# Designing a nanobody against an Acinetobacter immunity protein 63 domain-containing protein

Target sequence: MANSLELESLVNKLISTYLLKGIQPDDLATALFEEEYEEFIITKNRTTDVLVVKLSFFEINDEDISTLHKFRYTYEMSTKTLIKIEQSIGAGKFKIQWDRSIVIQELMSSIGNLISPEDFKKMYLDNLPKDVSSKLYLVA

Starting nanobody, numbered sequentially along the chain: QVQLQESGGGLVQPGGSLRLSCAASGTDFVIYGMGWYRQAPGKERELVASITGLGSTDYAESVEGRFTISRDNVKNTLYLQMNSLKPEDTAMYYCRDQVLRSWGQGTQVTVSS

Folding the sequences together gives this model.
């Protein structure tokens, strides 16, 4: 009973992660009028099917010091799907804030702890919409 | 368009506890980093705690060990558990979507004997 409910929850999260589009560049641009970005840059690479939005703004820390925060939003253009969000603070390196592949890998690992690959395919993959199941086969 | 509604503030004695909630709507809440900010009278808003879309947390030094940020992606709700409250924690508390940079209306926390 408990494993069945946990498995169902994990599978629903996995499907939701595959279907989720994420924040769109025009939604980010709406925030321009409500925030003072220092930069807002969009770059397209049609060969790699990637669009990147770079933006930056200042934040005040608990020592009352203003620090520049930079964000990178990476999209697959053909599907209009957000792939990852990265952030750097001050002179720091970019760190992952969210990454679709990491979320999917973690969910697949948790599912694998509860059900064999054969049973998972039988119970879930073969009964899903083809556009979702084909993407799950690529990571499995 | 994101709407944020804070709740759970109030008057509490030093050493007490409060749990703040921030209900989010109109967003893909599971993806985005979220933060709690506070503003005491005459001071600027300061970041108190943050949590990434992957669940990694960070805290201001003044609250570390006493406050815990968490998120419920099913309910689209951000939480701040505040323990061992001090008079210095008195402020208006705001949640904020780190992506759209939208502010809530705030909830007042007052720590007073």
């Amino acid at each position: 009973m408990a494993n069945s409910l946990e498995l169902e929850s994990l599978v629903n999260k996995l499907i939701s992660t595959y279907l989720l589009k994420g924040i769109q560049p025009d939604d980010l641009a709406t925030a321009l009028f409500e925030e003072e970005y220092e930069e807002f840059i969009i770059t397209k690479n049609r060969t790699t099917d990637v669009l990147v939005v770079k933006l930056s703004f200042f934040e005040i820390n608990d020592e009352d010091i203003s620090t520049l925060h930079k964000f990178r939003y990476t999209y697959e253009m053909s599907t209009k799907t957000l792939i990852k969000i990265e952030q750097s603070i001050g002179a720091g390196k970019f760190k992952i804030q969210w990454d679709r592949s990491i979320v999917i890998q973690e969910l697949m690992s948790s599912i694998g702890n509860l059900i064999s690959p054969e049973d998972f395919k039988k119970m879930y993959l073969d009964n899903l919409p083809k556009d979702v199941s084909s993407k799950l086969y690529l990571v499995a | 368009q994101v709407q944020l509604q804070e709740s759970g503030g109030g008057l509490v004695q030093p050493g007490g506890s409060l749990r703040l909630s921030c209900a989010a709507s109109g967003t893909d809440f599971v993806i985005y980093g979220m933060g709690w900010y506070r503003q005491a009278p005459g001071k600027e808003r300061e970041l108190v705690a943050s949590i990434t879309g992957l669940g990694s947390t960070d805290y201001a030094e003044s609250v570390e060990g006493r406050f815990t940020i968490s998120r419920d992606n099913v309910k689209n709700t951000l939480y701040l558990q505040m323990n061992s409250l001090k008079p210095e924690d008195t402020a208006m508390y705001y949640c904020r979507d780190q992506v759209l940079r939208s502010w809530g209306q705030g909830t007042q926390v007052t720590v007073s004997s």

All structures and outcomes here are computed predictions, and none has been tested in the laboratory.

## Contacts across the three CDR loops

Q: What happens when the starting design receives I31->V in CDR1?

A: The candidate is a poorer predicted binder. Binder I31 packs against target L20 and W98, while valine, one carbon smaller, keeps only W98. Binder L54 also loses its packing on target Q97, although the backbones of binder G33 and N73 gain hydrogen bonds to target Q97 and K13. In this setting, the lost packing may outweigh the new bonds.

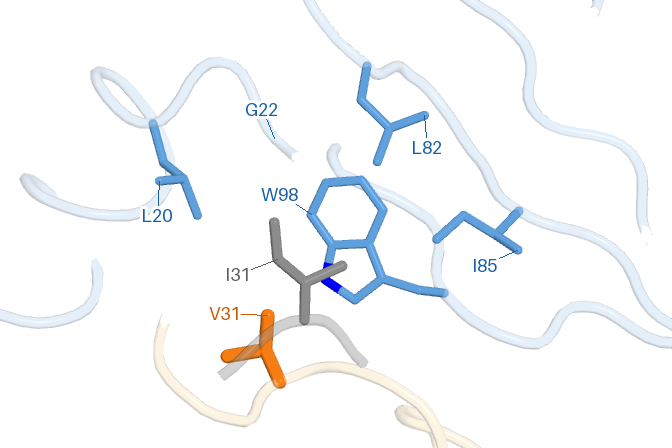
Binder I31->V near target L20 and W98, with the old side chain in gray, the new one in orange and target residues in blue. The close-ups each come from a single predicted structure, whose polar contacts are dashed; a bond that most other predictions lack is treated as absent in the text.

Q: How does the starting design respond to D28->T in CDR1 together with Q98->N in CDR3?

A: Predicted binding is greatly reduced. Binder D28 originally rests against target L20, and binder Q98 only grazes target F57 and F71. The substitutions remove a negative charge and shorten an amide side chain. The model cannot place this candidate reliably, and the loss cannot be assigned to either change.

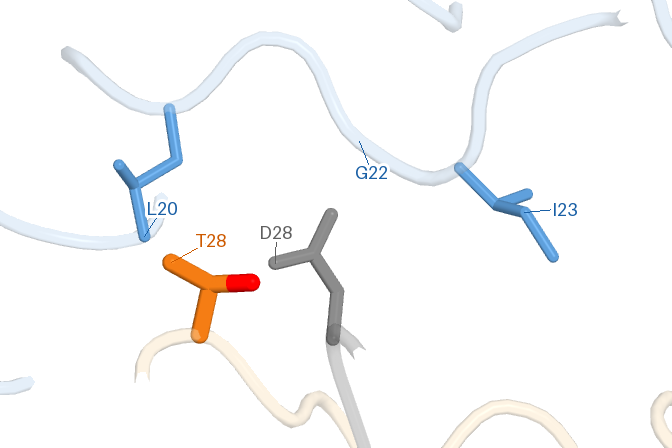
Binder D28->T with target L20, G22 and I23.

Q: What about Y32->F in CDR1 combined with R101->N in CDR3?

A: This pair ranks far lower than the starting design, with no dependable binding geometry. Binder Y32 hydrogen-bonds to the backbone of target I23 and packs on I23 and I85. Binder R101 lies against target E35 and F57 and forms salt bridges with E35 and E59. Phenylalanine lacks the hydroxyl and asparagine lacks the positive charge, so either could contribute.

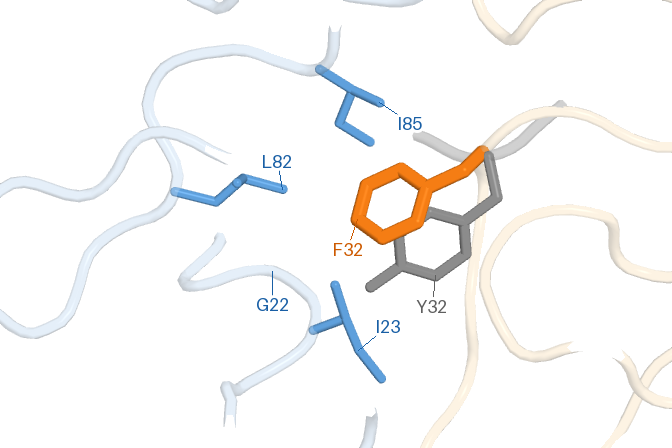
Binder Y32->F, laid onto the earlier design's pose, with target G22, I23, L82 and I85.

Q: How does the starting design fare with L54->S in CDR2?

A: The result is a large predicted loss. Binder L54 packs on target Q97, W98 and I102, and its backbone hydrogen-bonds to that of Q97. The serine candidate has no trustworthy pose to inspect, but a small polar side chain probably cannot replace leucine against this largely hydrophobic patch.

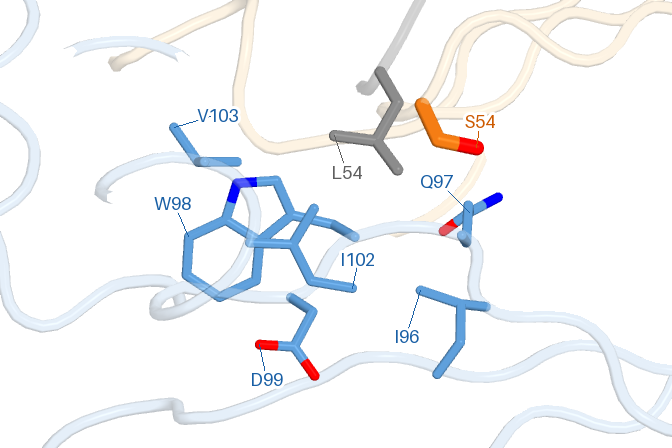
Binder L54->S with target Q97, W98 and I102.

Q: What follows from pairing T52->S in CDR2 with R101->Y in CDR3?

A: The candidate is predicted to bind much worse than the starting design, and its placement is uncertain. Serine removes a methyl group from binder T52, which packs on target Q97. Tyrosine cannot form the salt bridges of binder R101 with target E35 and E59. Both candidates lacking R101 fare badly, which suggests that its charge matters, though each carries a second substitution.

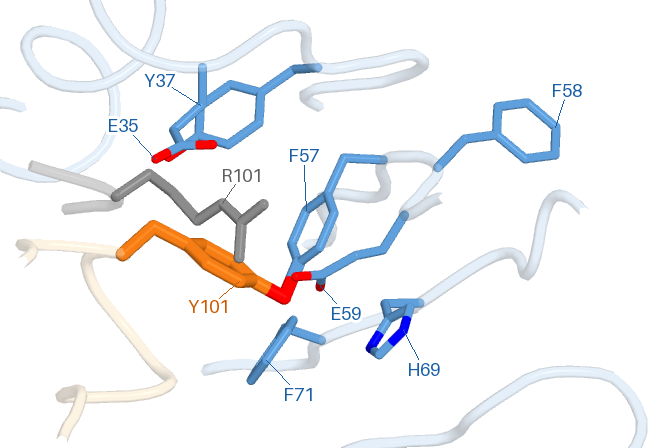
Binder R101->Y with target E35, Y37, F57 and E59.

## The surface around target I23

Q: What does Y32->M in CDR1 do on its own?

A: Predicted binding is essentially unchanged, and the starting design stays the best so far. Methionine makes no lasting target contact, giving up the tyrosine's hydrogen bond to target I23 and its packing on I23 and I85. Meanwhile, binder R96 gains a salt bridge to target E59, and binder L100 packs on target D27. The tyrosine's contacts therefore seem replaceable.

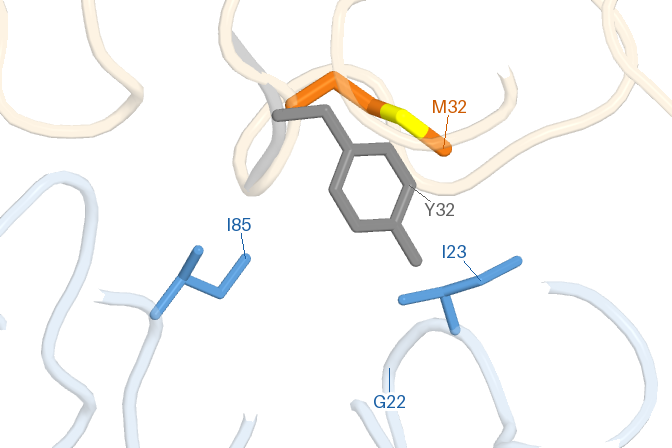
Binder Y32->M with target G22, I23 and I85.

Q: How does V99->Q in CDR3 compare with the starting design?

A: It gives a predicted gain and becomes the best design so far. Binder V99 packs on target I23 and Y73, and the longer glutamine keeps both while reaching I85. Binder L100 also gains packing on target D27, while binder Y32 loses its I85 contact and its hydrogen bond to I23. Glutamine's methylene groups and polar tip plausibly suit a site that combines hydrophobic side chains with a tyrosine hydroxyl.

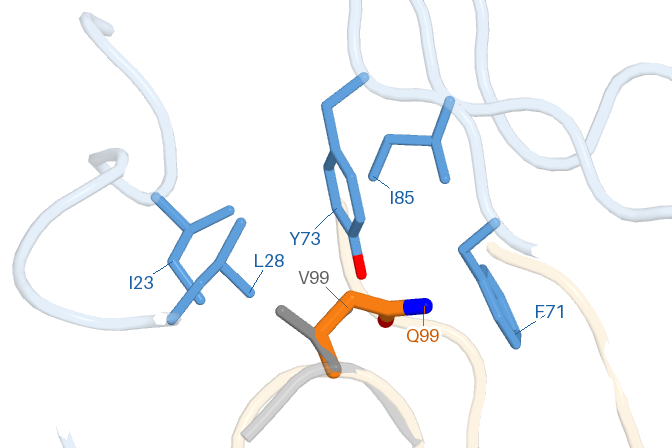
Binder V99->Q with target I23, F71, Y73 and I85.

Q: With Q99 carried forward, what is the effect of Y32->T in CDR1?

A: The candidate ranks higher and takes over as the best design so far. Binder Y32 still packs on target I23 before the change, whereas threonine only brushes it. Binder D28, however, gains a hydrogen bond to the I23 backbone. With Q99 present, the smaller residue may let CDR1 settle into a more favorable position.

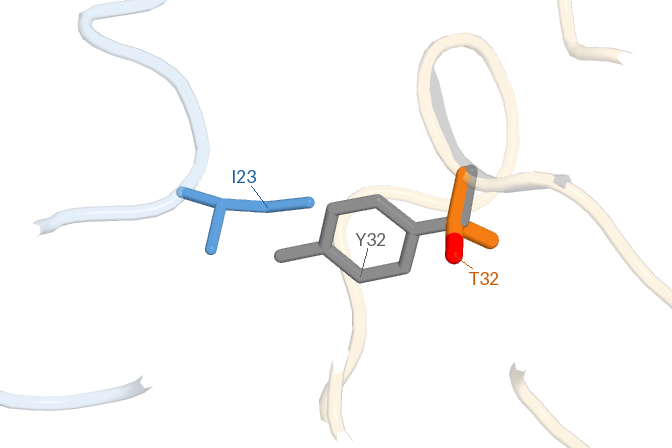
Binder Y32->T with target I23.

## The hydrophobic patches and the acidic surface

Q: The best design so far carries T32 and Q99. How does it take L54->K in CDR2?

A: Predicted binding is sharply reduced. Lysine packs on target I96 and Q97 but loses leucine's contacts with W98 and I102, along with the backbone hydrogen bond to Q97. Binder D28 also loses its hold on target G22 and I23, although binder L47 gains packing on target E59. A charged tip is probably a poor match for the patch that leucine covers.

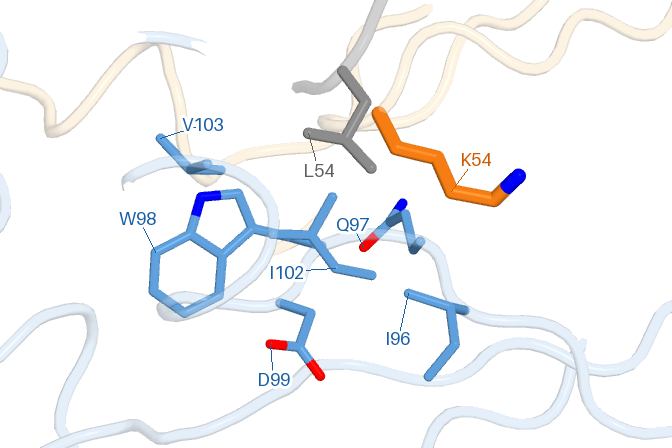
Binder L54->K with target I96, Q97, W98 and I102.

Q: What happens with I31->L in CDR1?

A: This candidate is a far poorer predicted binder than the best design so far. Binder I31 sits against target L20 and W98, but the leucine version yields no reliable complex. Since the two residues are alike in size and hydrophobicity, shape may be responsible: isoleucine branches at the beta carbon, and leucine one carbon farther out.

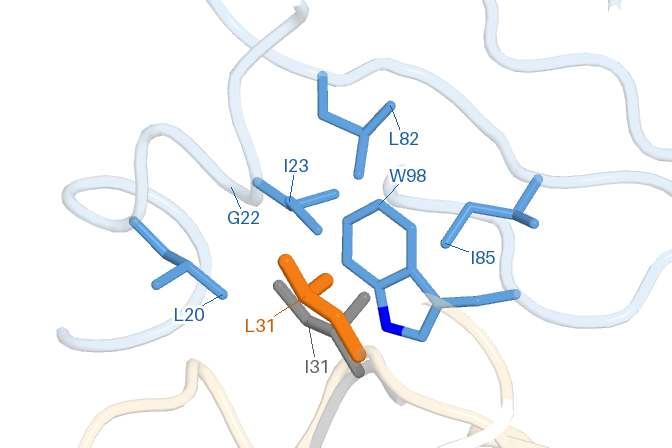
Binder I31->L with target L20, I23 and W98.

Q: How does L100->H in CDR3 affect the best design so far?

A: It is predicted to bind worse. Binder L100 packs on target D27, whereas histidine lies against I23. Binder D28 loses its packing on target G22 and its bond to the I23 backbone, and a hydrogen bond from binder Q99 to target Y73 disappears. Binder R96 gains a salt bridge to target E59, but the polar ring seems to disturb more than that repays.

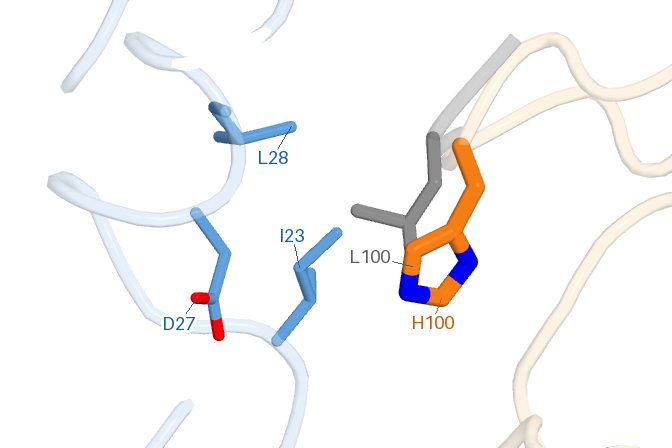
Binder L100->H with target I23, D27 and L28.

Q: What comes of combining L54->W in CDR2 with R96->N in CDR3?

A: The pair ranks far below the best design so far, and the model finds no convincing pose. Tryptophan puts a bulky ring system where binder L54 meets target Q97, W98 and I102. Asparagine removes the charge behind binder R96's salt bridge with target E35. Either change could account for the loss.

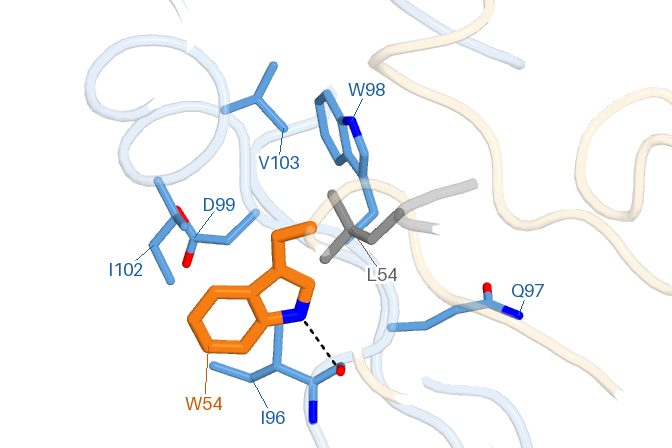
Binder L54->W with target Q97, W98 and I102.

Q: What does R96->Y in CDR3 do by itself?

A: It causes a large predicted loss. The salt bridge to target E35 is gone, and tyrosine makes only glancing contact with E59. Also lost are the backbone hydrogen bond between binder L47 and target I60, binder Q99's bond to target Y73, and binder L100's packing on target D27. This single substitution suggests that arginine's charge helps anchor the binder on the acidic surface.

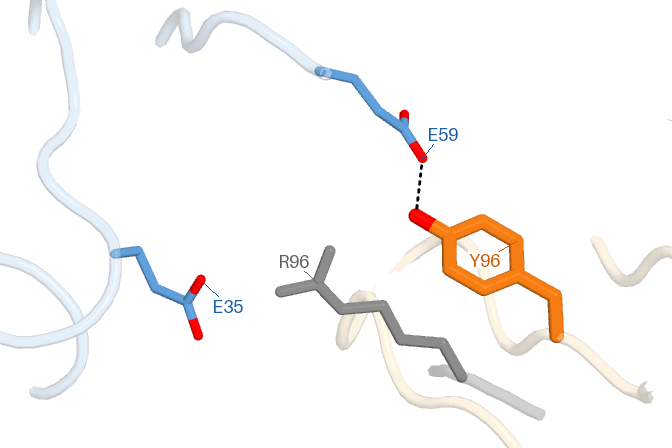
Binder R96->Y with target E35 and E59.

Q: How does L54->I in CDR2 compare with the best design so far?

A: It is a poorer predicted binder. Isoleucine keeps the backbone hydrogen bond to target Q97 and the packing on W98, but trades packing on Q97 and I102 for I96. Binder R96 gains a salt bridge to target E59, while binder L47 loses its backbone bond to target I60. Hydrophobicity alone appears insufficient here, perhaps because leucine's shape better reaches I102.

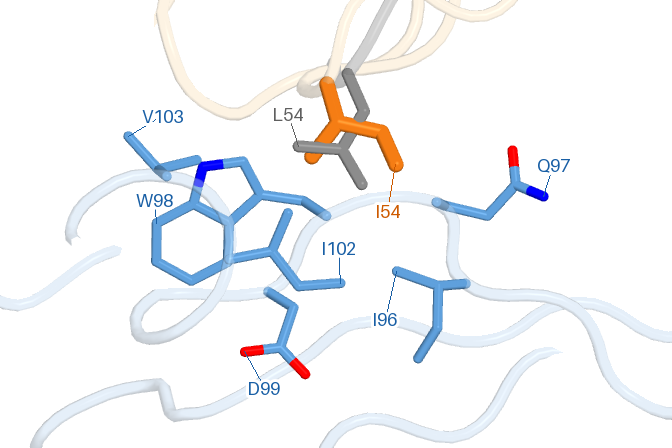
Binder L54->I with target I96, Q97, W98 and I102.

## CDR1, CDR3 and CDR2 along the target's strands

Q: What happens when the design with T32 and Q99 receives I31->V in CDR1 and Q98->L in CDR3?

A: Predicted binding is improved, making this the best design so far. Binder V31 keeps isoleucine's contacts with target L20 and W98 and adds I23. Binder Q98 only skims target E59, and L98 has no persistent target contact. Binder R96 gains a salt bridge to E59, and binder L47 loses its backbone bond to target I60.

Neither substitution can take the credit alone. I31->V ranks lower in the starting design, so its effect may depend on the surrounding residues, or L98 may help indirectly.

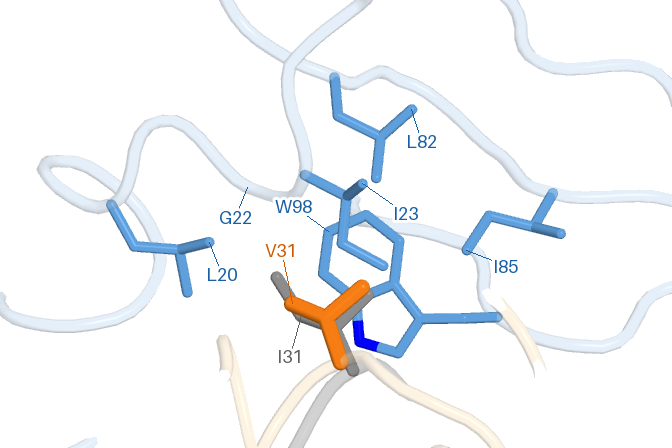
Binder I31->V with target L20, I23 and W98.

Q: With V31 and L98 also carried forward, what does Q99->L in CDR3 do?

A: The candidate is predicted to bind far worse, and no reliable pose emerges. Binder Q99 packs on target I23, F71 and I85 and hydrogen-bonds to Y73. Leucine's side chain cannot form that bond. Glutamine outranks both valine and leucine here, suggesting that the site favors its reach and polar tip over a purely hydrophobic group.

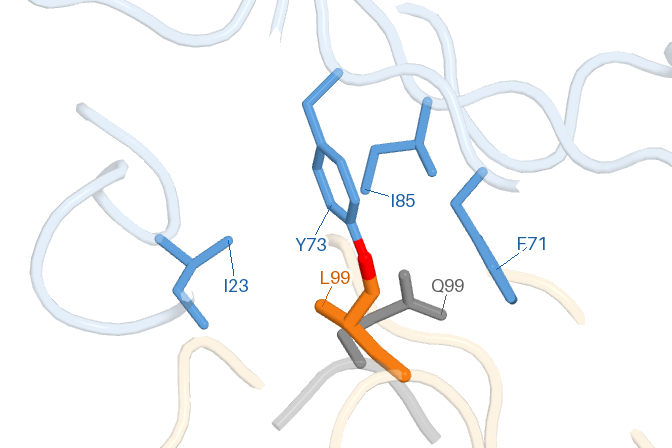
Binder Q99->L with target I23, F71, Y73 and I85.

Q: How does the best design so far respond to L54->F in CDR2?

A: It ranks much lower. Phenylalanine keeps leucine's packing on target Q97, W98 and I102, adds D99 and V103, and makes a backbone hydrogen bond to Q97. Binder A60 and S62 also gain contacts with target D62, while binder G53 loses its backbone bond to Q97. These contacts do not readily explain so large a loss, though the ring may push CDR2 out of its preferred position.

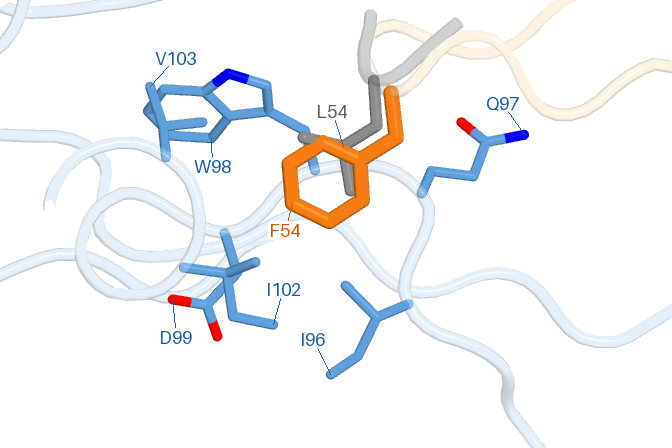
Binder L54->F with target Q97, W98, D99, I102 and V103.

## The interface as a whole

The best design overall carries I31->V, Y32->T, Q98->L and V99->Q. It is predicted to bind far better than the starting design, with a confidently modelled interface.

Final sequence: QVQLQESGGGLVQPGGSLRLSCAASGTDFVVTGMGWYRQAPGKERELVASITGLGSTDYAESVEGRFTISRDNVKNTLYLQMNSLKPEDTAMYYCRDLQLRSWGQGTQVTVSS

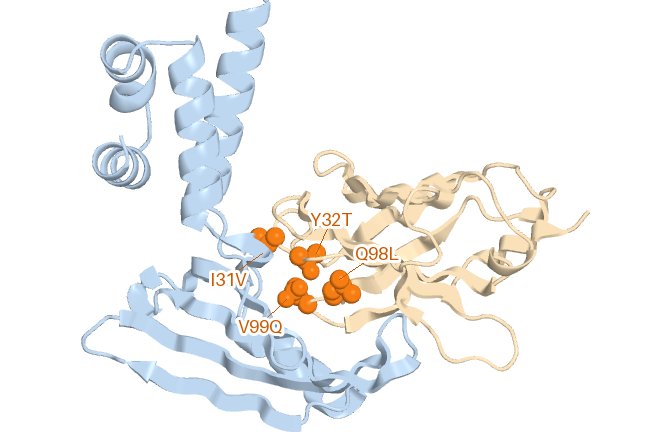
The whole final complex, with the target in pale blue, the binder in pale orange and the side chains that differ from the start as orange spheres.

On the target's acidic surface, the predictions favor positive charge. Binder R96 forms salt bridges with target E35 and E59, and binder R101 pairs with E35 while packing on target Y37 and F57. The binder's own framework Y37 hydrogen-bonds to target E59. Neutral replacements for either arginine are best avoided, although only R96 is tested alone.

Around target I23, the predictions favor glutamine at binder position 99, packing on target I23, F71 and I85 and bonding to Y73. They also favor a small threonine at 32, with binder D28 bonding to the I23 backbone, and leucine over histidine at 100, against target D27. Position 31 appears to suit a beta-branched hydrophobic residue against target L20 and W98, with valine favored only in a design that also has T32, L98 and Q99.

In CDR2, binder T52 and G53 hydrogen-bond to the backbone of target Q97, and L54 covers target Q97, W98 and I102. The predictions favor keeping that leucine and avoiding small polar, charged, beta-branched or aromatic replacements, even one that touches more of the target.